User: How can a nanobody grip a site where nonpolar side chains lie among charged groups and exposed loop backbone? The target is a VOC domain-containing protein.

Target: MRNSADAFHIAVPANDLDAAARFYNRLLGCPIARRYADRVTFDFFGDQLVCHHSPDEPVAARPQLYPRHFGVTFRAPADFESLLRLVEVRKVPVFQEVRSRFQGTVEEHRTLVLIDPTGNLLEFKHYTDPRMMY

Starting nanobody: EVQLVESGGGLVQPGGSLRLSCAASGFIFIIYTMAWYRQAPGKGRELVAGIGYFGDTKYADSVKGRFTISRDNAKNTLYLQMNSLRPEDTAVYYCAASTRSDYDLLDKFHWGQGTLVTVSS

Folding the sequences together gives this model.
Amino acid sequence: MRNSADAFHIAVPANDLDAAARFYNRLLGCPIARRYADRVTFDFFGDQLVCHHSPDEPVAARPQLYPRHFGVTFRAPADFESLLRLVEVRKVPVFQEVRSRFQGTVEEHRTLVLIDPTGNLLEFKHYTDPRMMY
Amino acid sequence: EVQLVESGGGLVQPGGSLRLSCAASGFIFIIYTMAWYRQAPGKGRELVAGIGYFGDTKYADSVKGRFTISRDNAKNTLYLQMNSLRPEDTAVYYCAASTRSDYDLLDKFHWGQGTLVTVSS
């Protein structure tokens, strides 16, 4: 049904497309695939992210991680650590600092949550046991 | 609800310094554009300085080189360091916050109650 060359995709609002491009492309290093007046598409860690210009989209005063967020579950711990260094060096705004979940169990994993200029929440994860990705 | 509470205003002689603070609560401070505006008697509110999500700053020409805006996202606090104060800096200073980056859209900002700065001999 799906092969390894297929990409997951998600679309999210952006109240300012220049700010979105600065966050995803300049800060996080995601290449811009294409840009139009009403949207920007990024290569988001190998998957498709589309930011739609949504100037009237309500921005939550207190965004909640649940139920809506997106991100990457890294298989290699080195990729998670590389993101941590990038966030520190580039001063990427952080919603929730690195923490460990379920220590000592098979579901043990680390998380980092970033917040983009529109208030979209990005959760990045690494499972100690990669079988728990699925 | 959004709350912005200014402090640090007062009476100061020309050439003096003051540091204004604004404690923010009720919103996710990190994603807001933060600004200081001022209003002298008989005048409209004018932008003094602004600082955005990425840390970029904007200053009114009349204050460049004398005033410094900064934000501490860990403490949800906005600052304005005012040096080399002049009598024309006398005004009520307002802390302001918006999800918009256009400083001319005054109706899109939340406002504090203001703190008075008086520069006089």

Reply: It has to cover the nonpolar surface while leaving polar groups with partners. Every structure and outcome here is computed rather than measured, with each change judged by how a prediction model scores the interface. Numbering is sequential along each chain, not by an antibody scheme. The parent is the best design so far, initially the starting nanobody.

User: What does T to S at position 99, in CDR3, do?

Reply: This design is inferior by the score. Binder T99 rests against target V59, which serine, one methyl group smaller, only grazes. Binder I30 also loses contact with target P93.

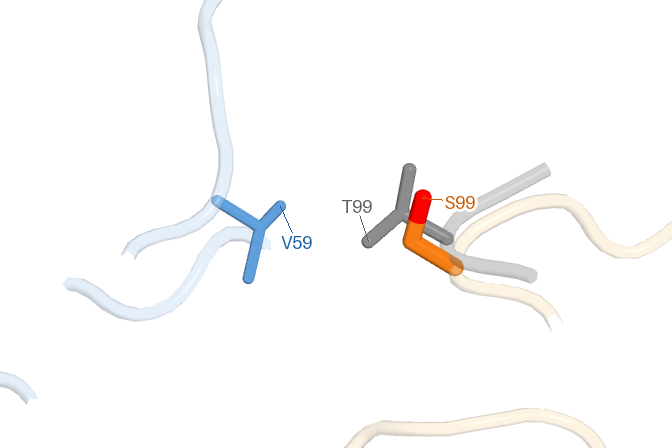
T to S at position 99 near target V59, with the old side chain gray, the new one orange and target residues blue. In every panel, a dashed line is a polar contact in that particular model; only those that persist from model to model count as bonds in the text.

User: What about I to L at position 30, I to E at 31 and Y to D at 53?

Reply: Together they are expected to hurt badly. In the parent's CDR1, I30 touches target P93, and I31 meets target V59 and I115. Its CDR2 residue Y53 lies against target F23, P93, D116 and P117 and hydrogen-bonds to the I115 backbone. The design has no reliable pose, perhaps because two carboxylates now face largely nonpolar surface.

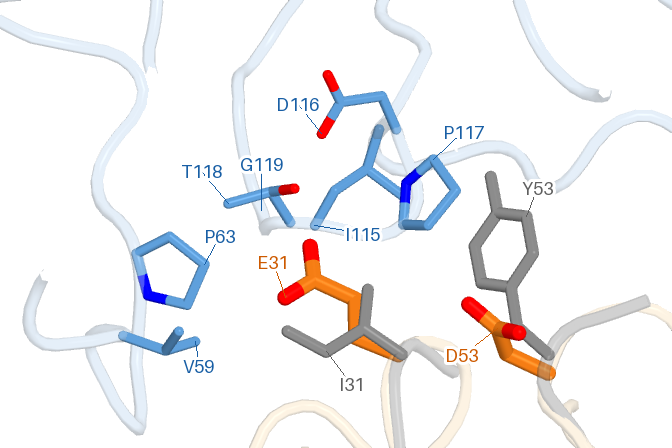
Y to D at position 53 and I to E at 31, overlaid on the parent's pose near target V59, I115 and P117.

User: And F to L at position 54, D to R at 56 and S to T at 101?

Reply: The result is far inferior by the score, and its placement is uncertain. In the parent, F54 of CDR2 nestles among target A19, R22, F23, L27 and P117, binder D56 forms a salt bridge with target R22, and binder S101 has no lasting contact. Arginine could turn that attraction into repulsion, though its effect is not isolated.

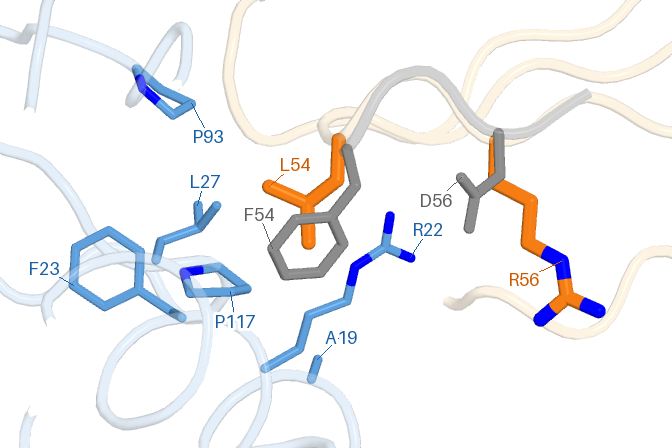
F to L at position 54 and D to R at 56, overlaid on the parent's pose near target R22 and F23.

User: How about F to E at position 27, I to T at 31 and R to Y at 100?

Reply: This set is expected to hurt greatly. The parent's F27 only brushes target A61, as its R100 does target P55 and D56. A more polar residue 31 may suit target V59 and I115 poorly, but no dependable pose confirms this.

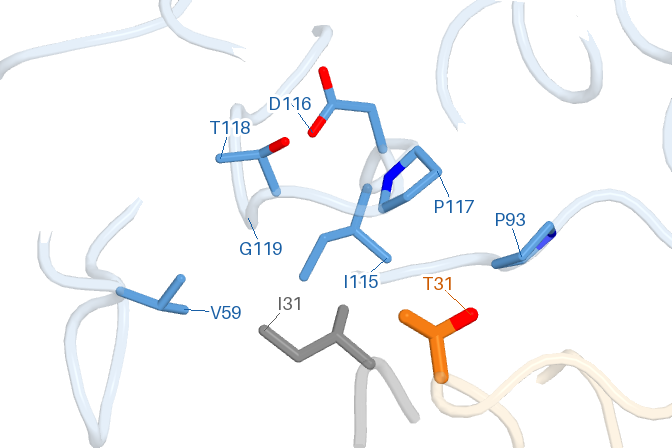
I to T at position 31, near target V59 and I115.

User: What follows from F to Y at position 27, I to L at 28 and T to A at 99?

Reply: By the score, a far inferior design. The parent's I28 touches target A61 and P63 and shares a backbone hydrogen bond with that alanine. Altered branching might disturb this, and binder A99 offers target V59 less surface, but the complex is too uncertain to assign blame.

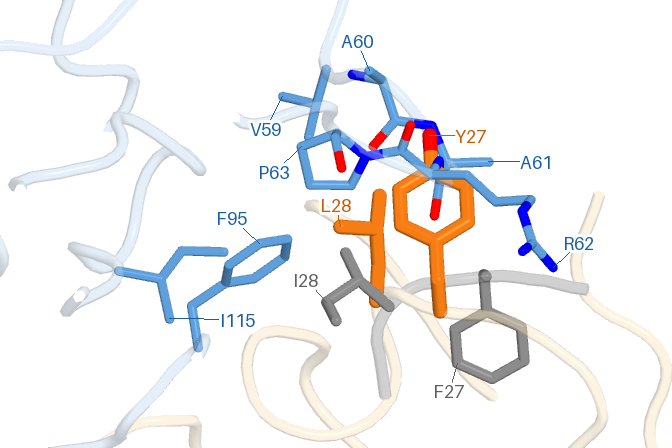
I to L at position 28 and F to Y at 27, overlaid on the parent's pose near target A61 and P63.

User: And I to Y at position 30 alone?

Reply: It is expected to hurt. Isoleucine touches target P93, whereas the tyrosine design cannot be placed confidently, so contacts do not explain the loss.

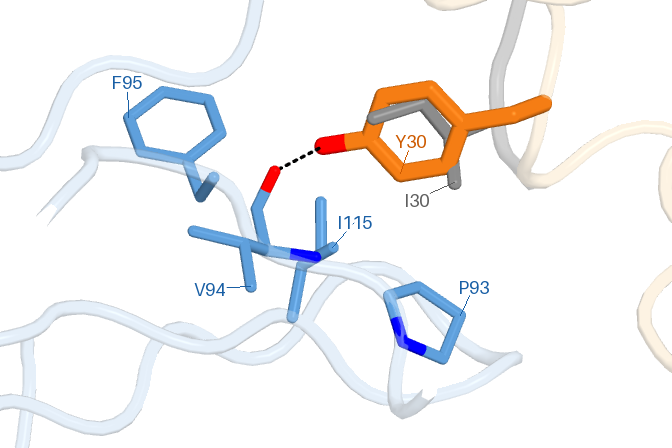
I to Y at position 30, near target P93 and V94.

User: What about F to W at position 54?

Reply: Tryptophan is far inferior by the score. No trustworthy pose emerges, and the larger ring may not fit where phenylalanine sits, between the target's helix and its P117.

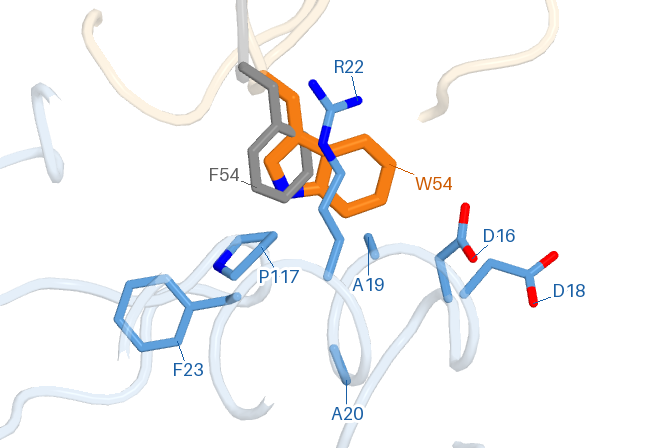
F to W at position 54, overlaid on the parent's pose near target A19, R22, F23 and P117.

User: How do F to I at position 27, D to W at 56 and S to Y at 101 fare?

Reply: They are expected to hurt severely, and leave the pose unresolved. Tryptophan cannot replace the salt bridge to target R22, although the other two changes may also contribute.

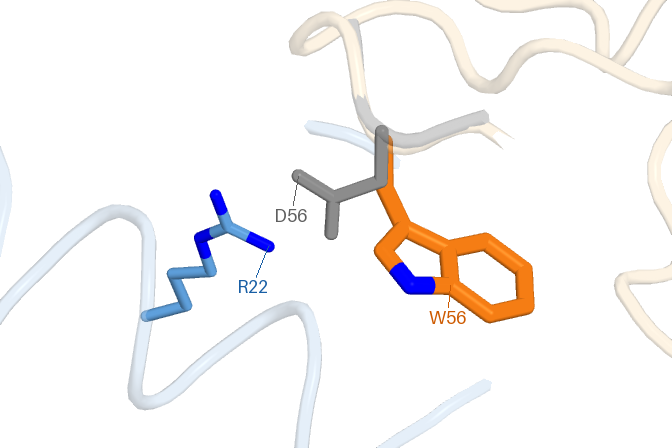
D to W at position 56, overlaid on the parent's pose near target R22.

User: And F to L at position 54, D to G at 56 and T to D at 99?

Reply: That design is far inferior by the score, with no reliable placement. It removes both the ring and the acid facing the target's helix, and puts a charge where threonine meets target V59. Any of these could matter.

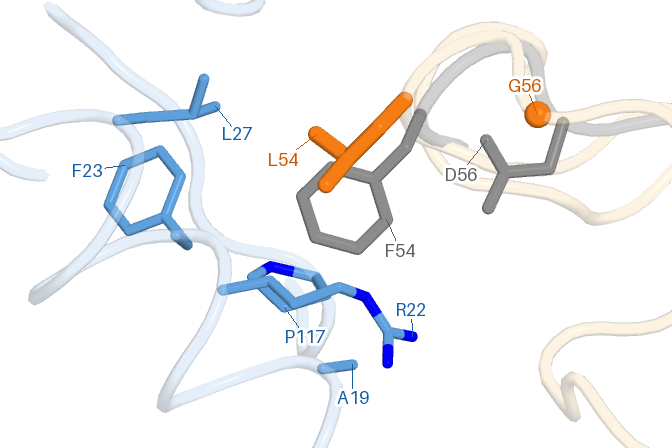
F to L at position 54 and D to G at 56, near target R22, F23 and L27.

User: What does F to V at position 54 do?

Reply: Valine is expected to hurt greatly. The pose is uncertain, but valine probably cannot fill the space beside target F23, L27 and P117. Given the tryptophan result, this pocket seems selective for size and shape.

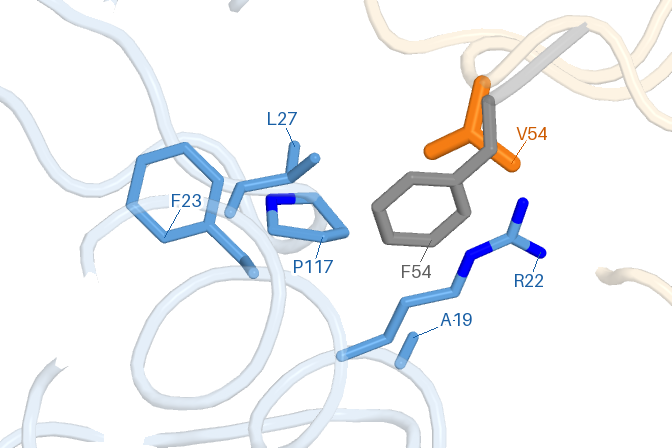
F to V at position 54, overlaid on the parent's pose near target F23, L27 and P117.

User: What about F to I at position 27, I to N at 31 and Y to D at 53?

Reply: The score marks this as far inferior. No convincing complex emerges, plausibly because small polar groups replace the side chains covering target V59, I115 and P117.

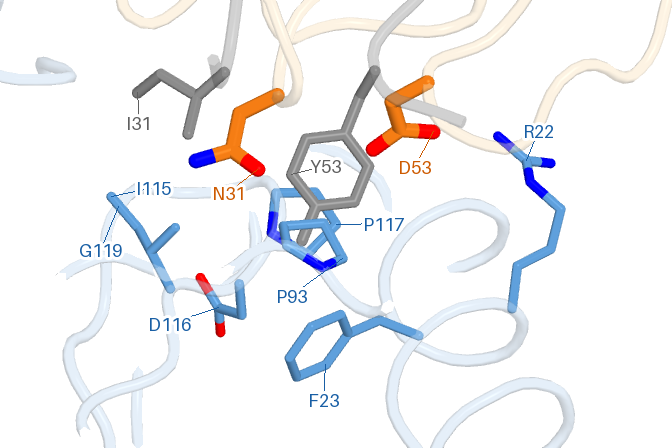
Y to D at position 53 and I to N at 31, near target F23, I115 and P117.

User: And R to I at position 100?

Reply: This design is superior by the score and becomes the parent. Arginine skims target P55 and D56, while isoleucine has no persistent partner. Binder I31 gains target G119, and binder I30 loses target P93. These shifts do not clearly explain the gain.

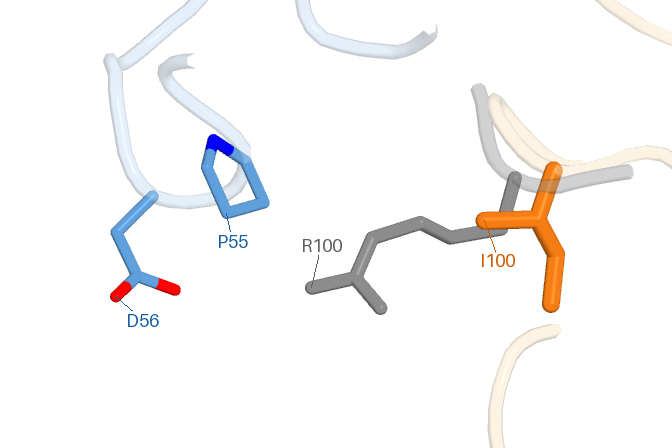
R to I at position 100, near target P55 and D56.

User: On that parent, what about I to Y at position 30, T to S at 99 and D to S at 102?

Reply: The combination is expected to help, and all three changes carry forward. In the parent, I30 touches target I115; tyrosine instead lies against target P93 and hydrogen-bonds to the V94 backbone. Binder residue 99 goes from grazing target N15 to meeting target P58 and sharing a backbone hydrogen bond with V59. Binder residue 102 has no stable contact either way.

Elsewhere, binder F27 settles against target A61, binder I28 reaches target F95, and binder Y32 hydrogen-bonds to the target's V59 backbone, while binder I31 leaves target G119. The changes at 30 and 99 are each unfavorable alone in the starting design, so context may matter, and no single change earns the credit.

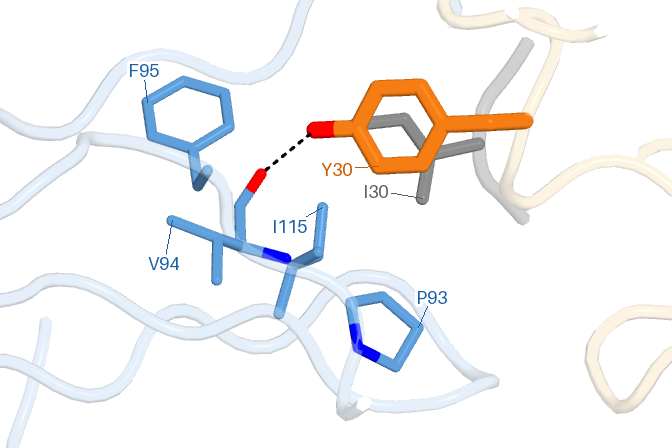
I to Y at position 30, near target P93, V94 and I115.

User: What does Y to T at position 30 do?

Reply: It is far inferior by the score. Threonine keeps neither the contact with target P93 nor the bond to V94. Binder Y32 and S99 lose hydrogen bonds to the target backbone at A61 and V59 respectively, though binder S101 gains one to target D16.

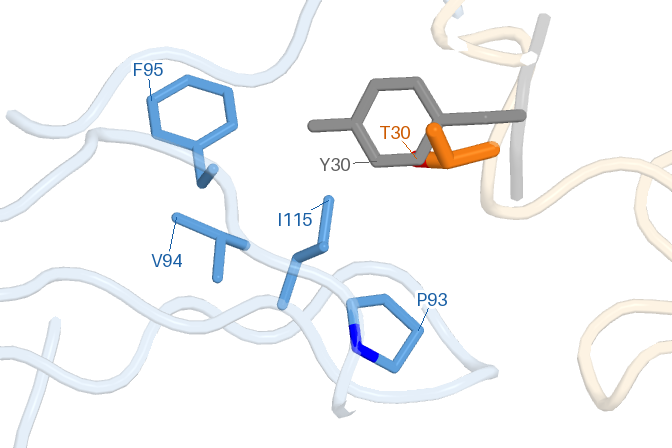
Y to T at position 30, near target P93 and V94.

User: And Y to V at position 30?

Reply: This is also expected to hurt badly. Valine touches target P93 and I115 but lacks the bond to V94. Binder I28 trades target F95 for A61 and R62, binder F27 loses target A61, and binder Y32 loses its bond to target V59. Tyrosine's reach may help position the whole loop in this parent.

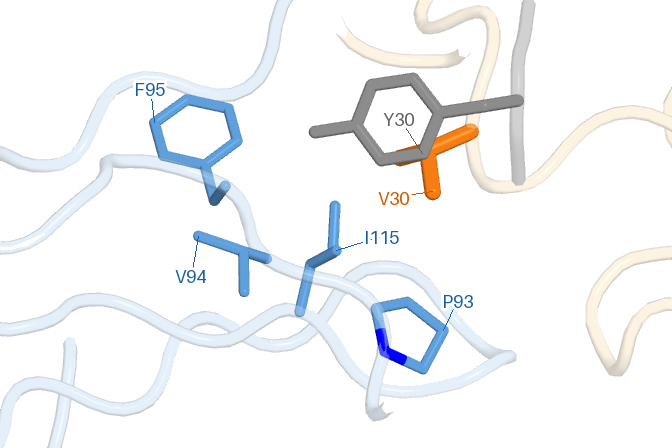
Y to V at position 30, near target P93, V94 and I115.

User: How about I to V at position 31?

Reply: Valine is superior by the score, giving a new parent. Both residues touch target V59 and I115, so contacts leave the gain unexplained. The smaller side chain may simply fit more easily.

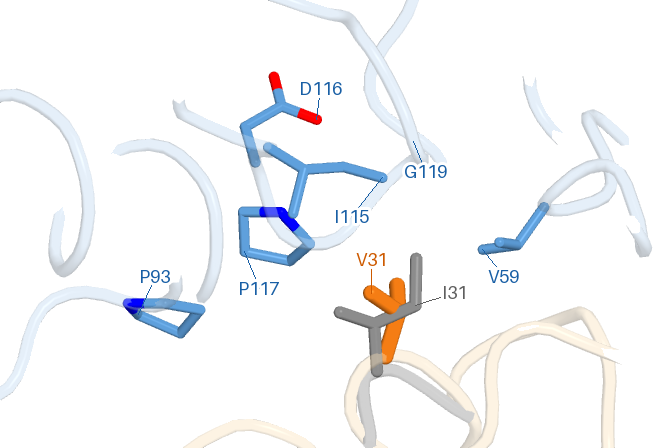
I to V at position 31, near target V59 and I115.

User: What about V to P at position 31?

Reply: Proline is expected to hurt greatly. It keeps target I115 but loses V59, and its constrained backbone may also distort CDR1.

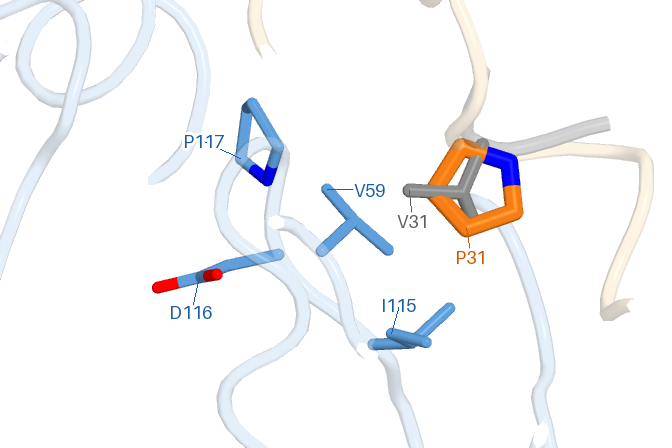
V to P at position 31, near target V59 and I115.

User: And V to M at position 31?

Reply: By the score, methionine is far inferior. It retains target V59 and I115 and adds P117, so extra contact is not enough. A long, flexible chain may crowd a space suited to a compact one.

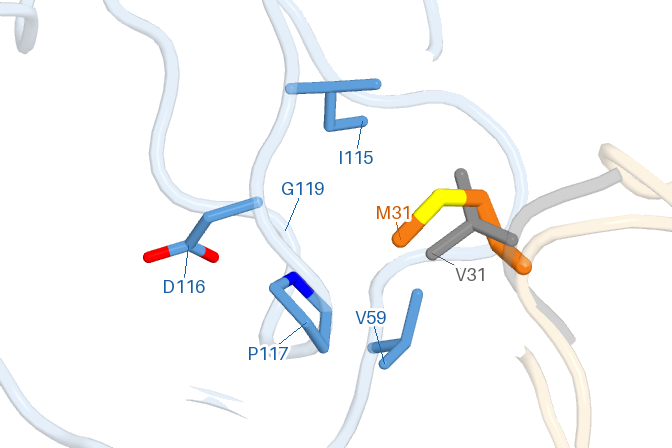
V to M at position 31, near target V59, I115 and P117.

User: Which design is best overall?

Reply: The one with I to Y at position 30, I to V at 31, T to S at 99, R to I at 100 and D to S at 102. It is far superior to the start by the score, with a confidently predicted interface.

Final nanobody: EVQLVESGGGLVQPGGSLRLSCAASGFIFYVYTMAWYRQAPGKGRELVAGIGYFGDTKYADSVKGRFTISRDNAKNTLYLQMNSLRPEDTAVYYCAASSISSYDLLDKFHWGQGTLVTVSS

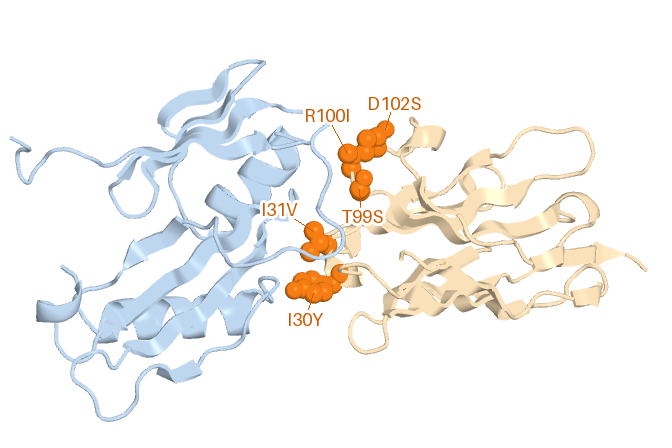
The final complex, with the target pale blue, the binder pale orange and side chains that differ from the start as orange spheres.

User: What does this target want from a binder?

Reply: In CDR2, the predictions favor phenylalanine at 54 against the target's helix. They also favor keeping binder Y53 beside target P117 and binder D56 paired with target R22, though those two are changed only in combinations. In CDR1, they favor compact, nonpolar valine at 31 and, alongside the final CDR3, tyrosine at 30 reaching the target's V94 backbone. Binder I28, Y32 and S99 hydrogen-bond to the target's loop backbone at V59 and A61, and isoleucine is preferred to arginine at binder position 100.

The predictions argue against enlarging or shrinking binder F54, shortening Y30 in this setting, or placing proline or methionine at 31. Less directly, they disfavor polar residues at 31, aspartate at 53 and losing the acid at 56.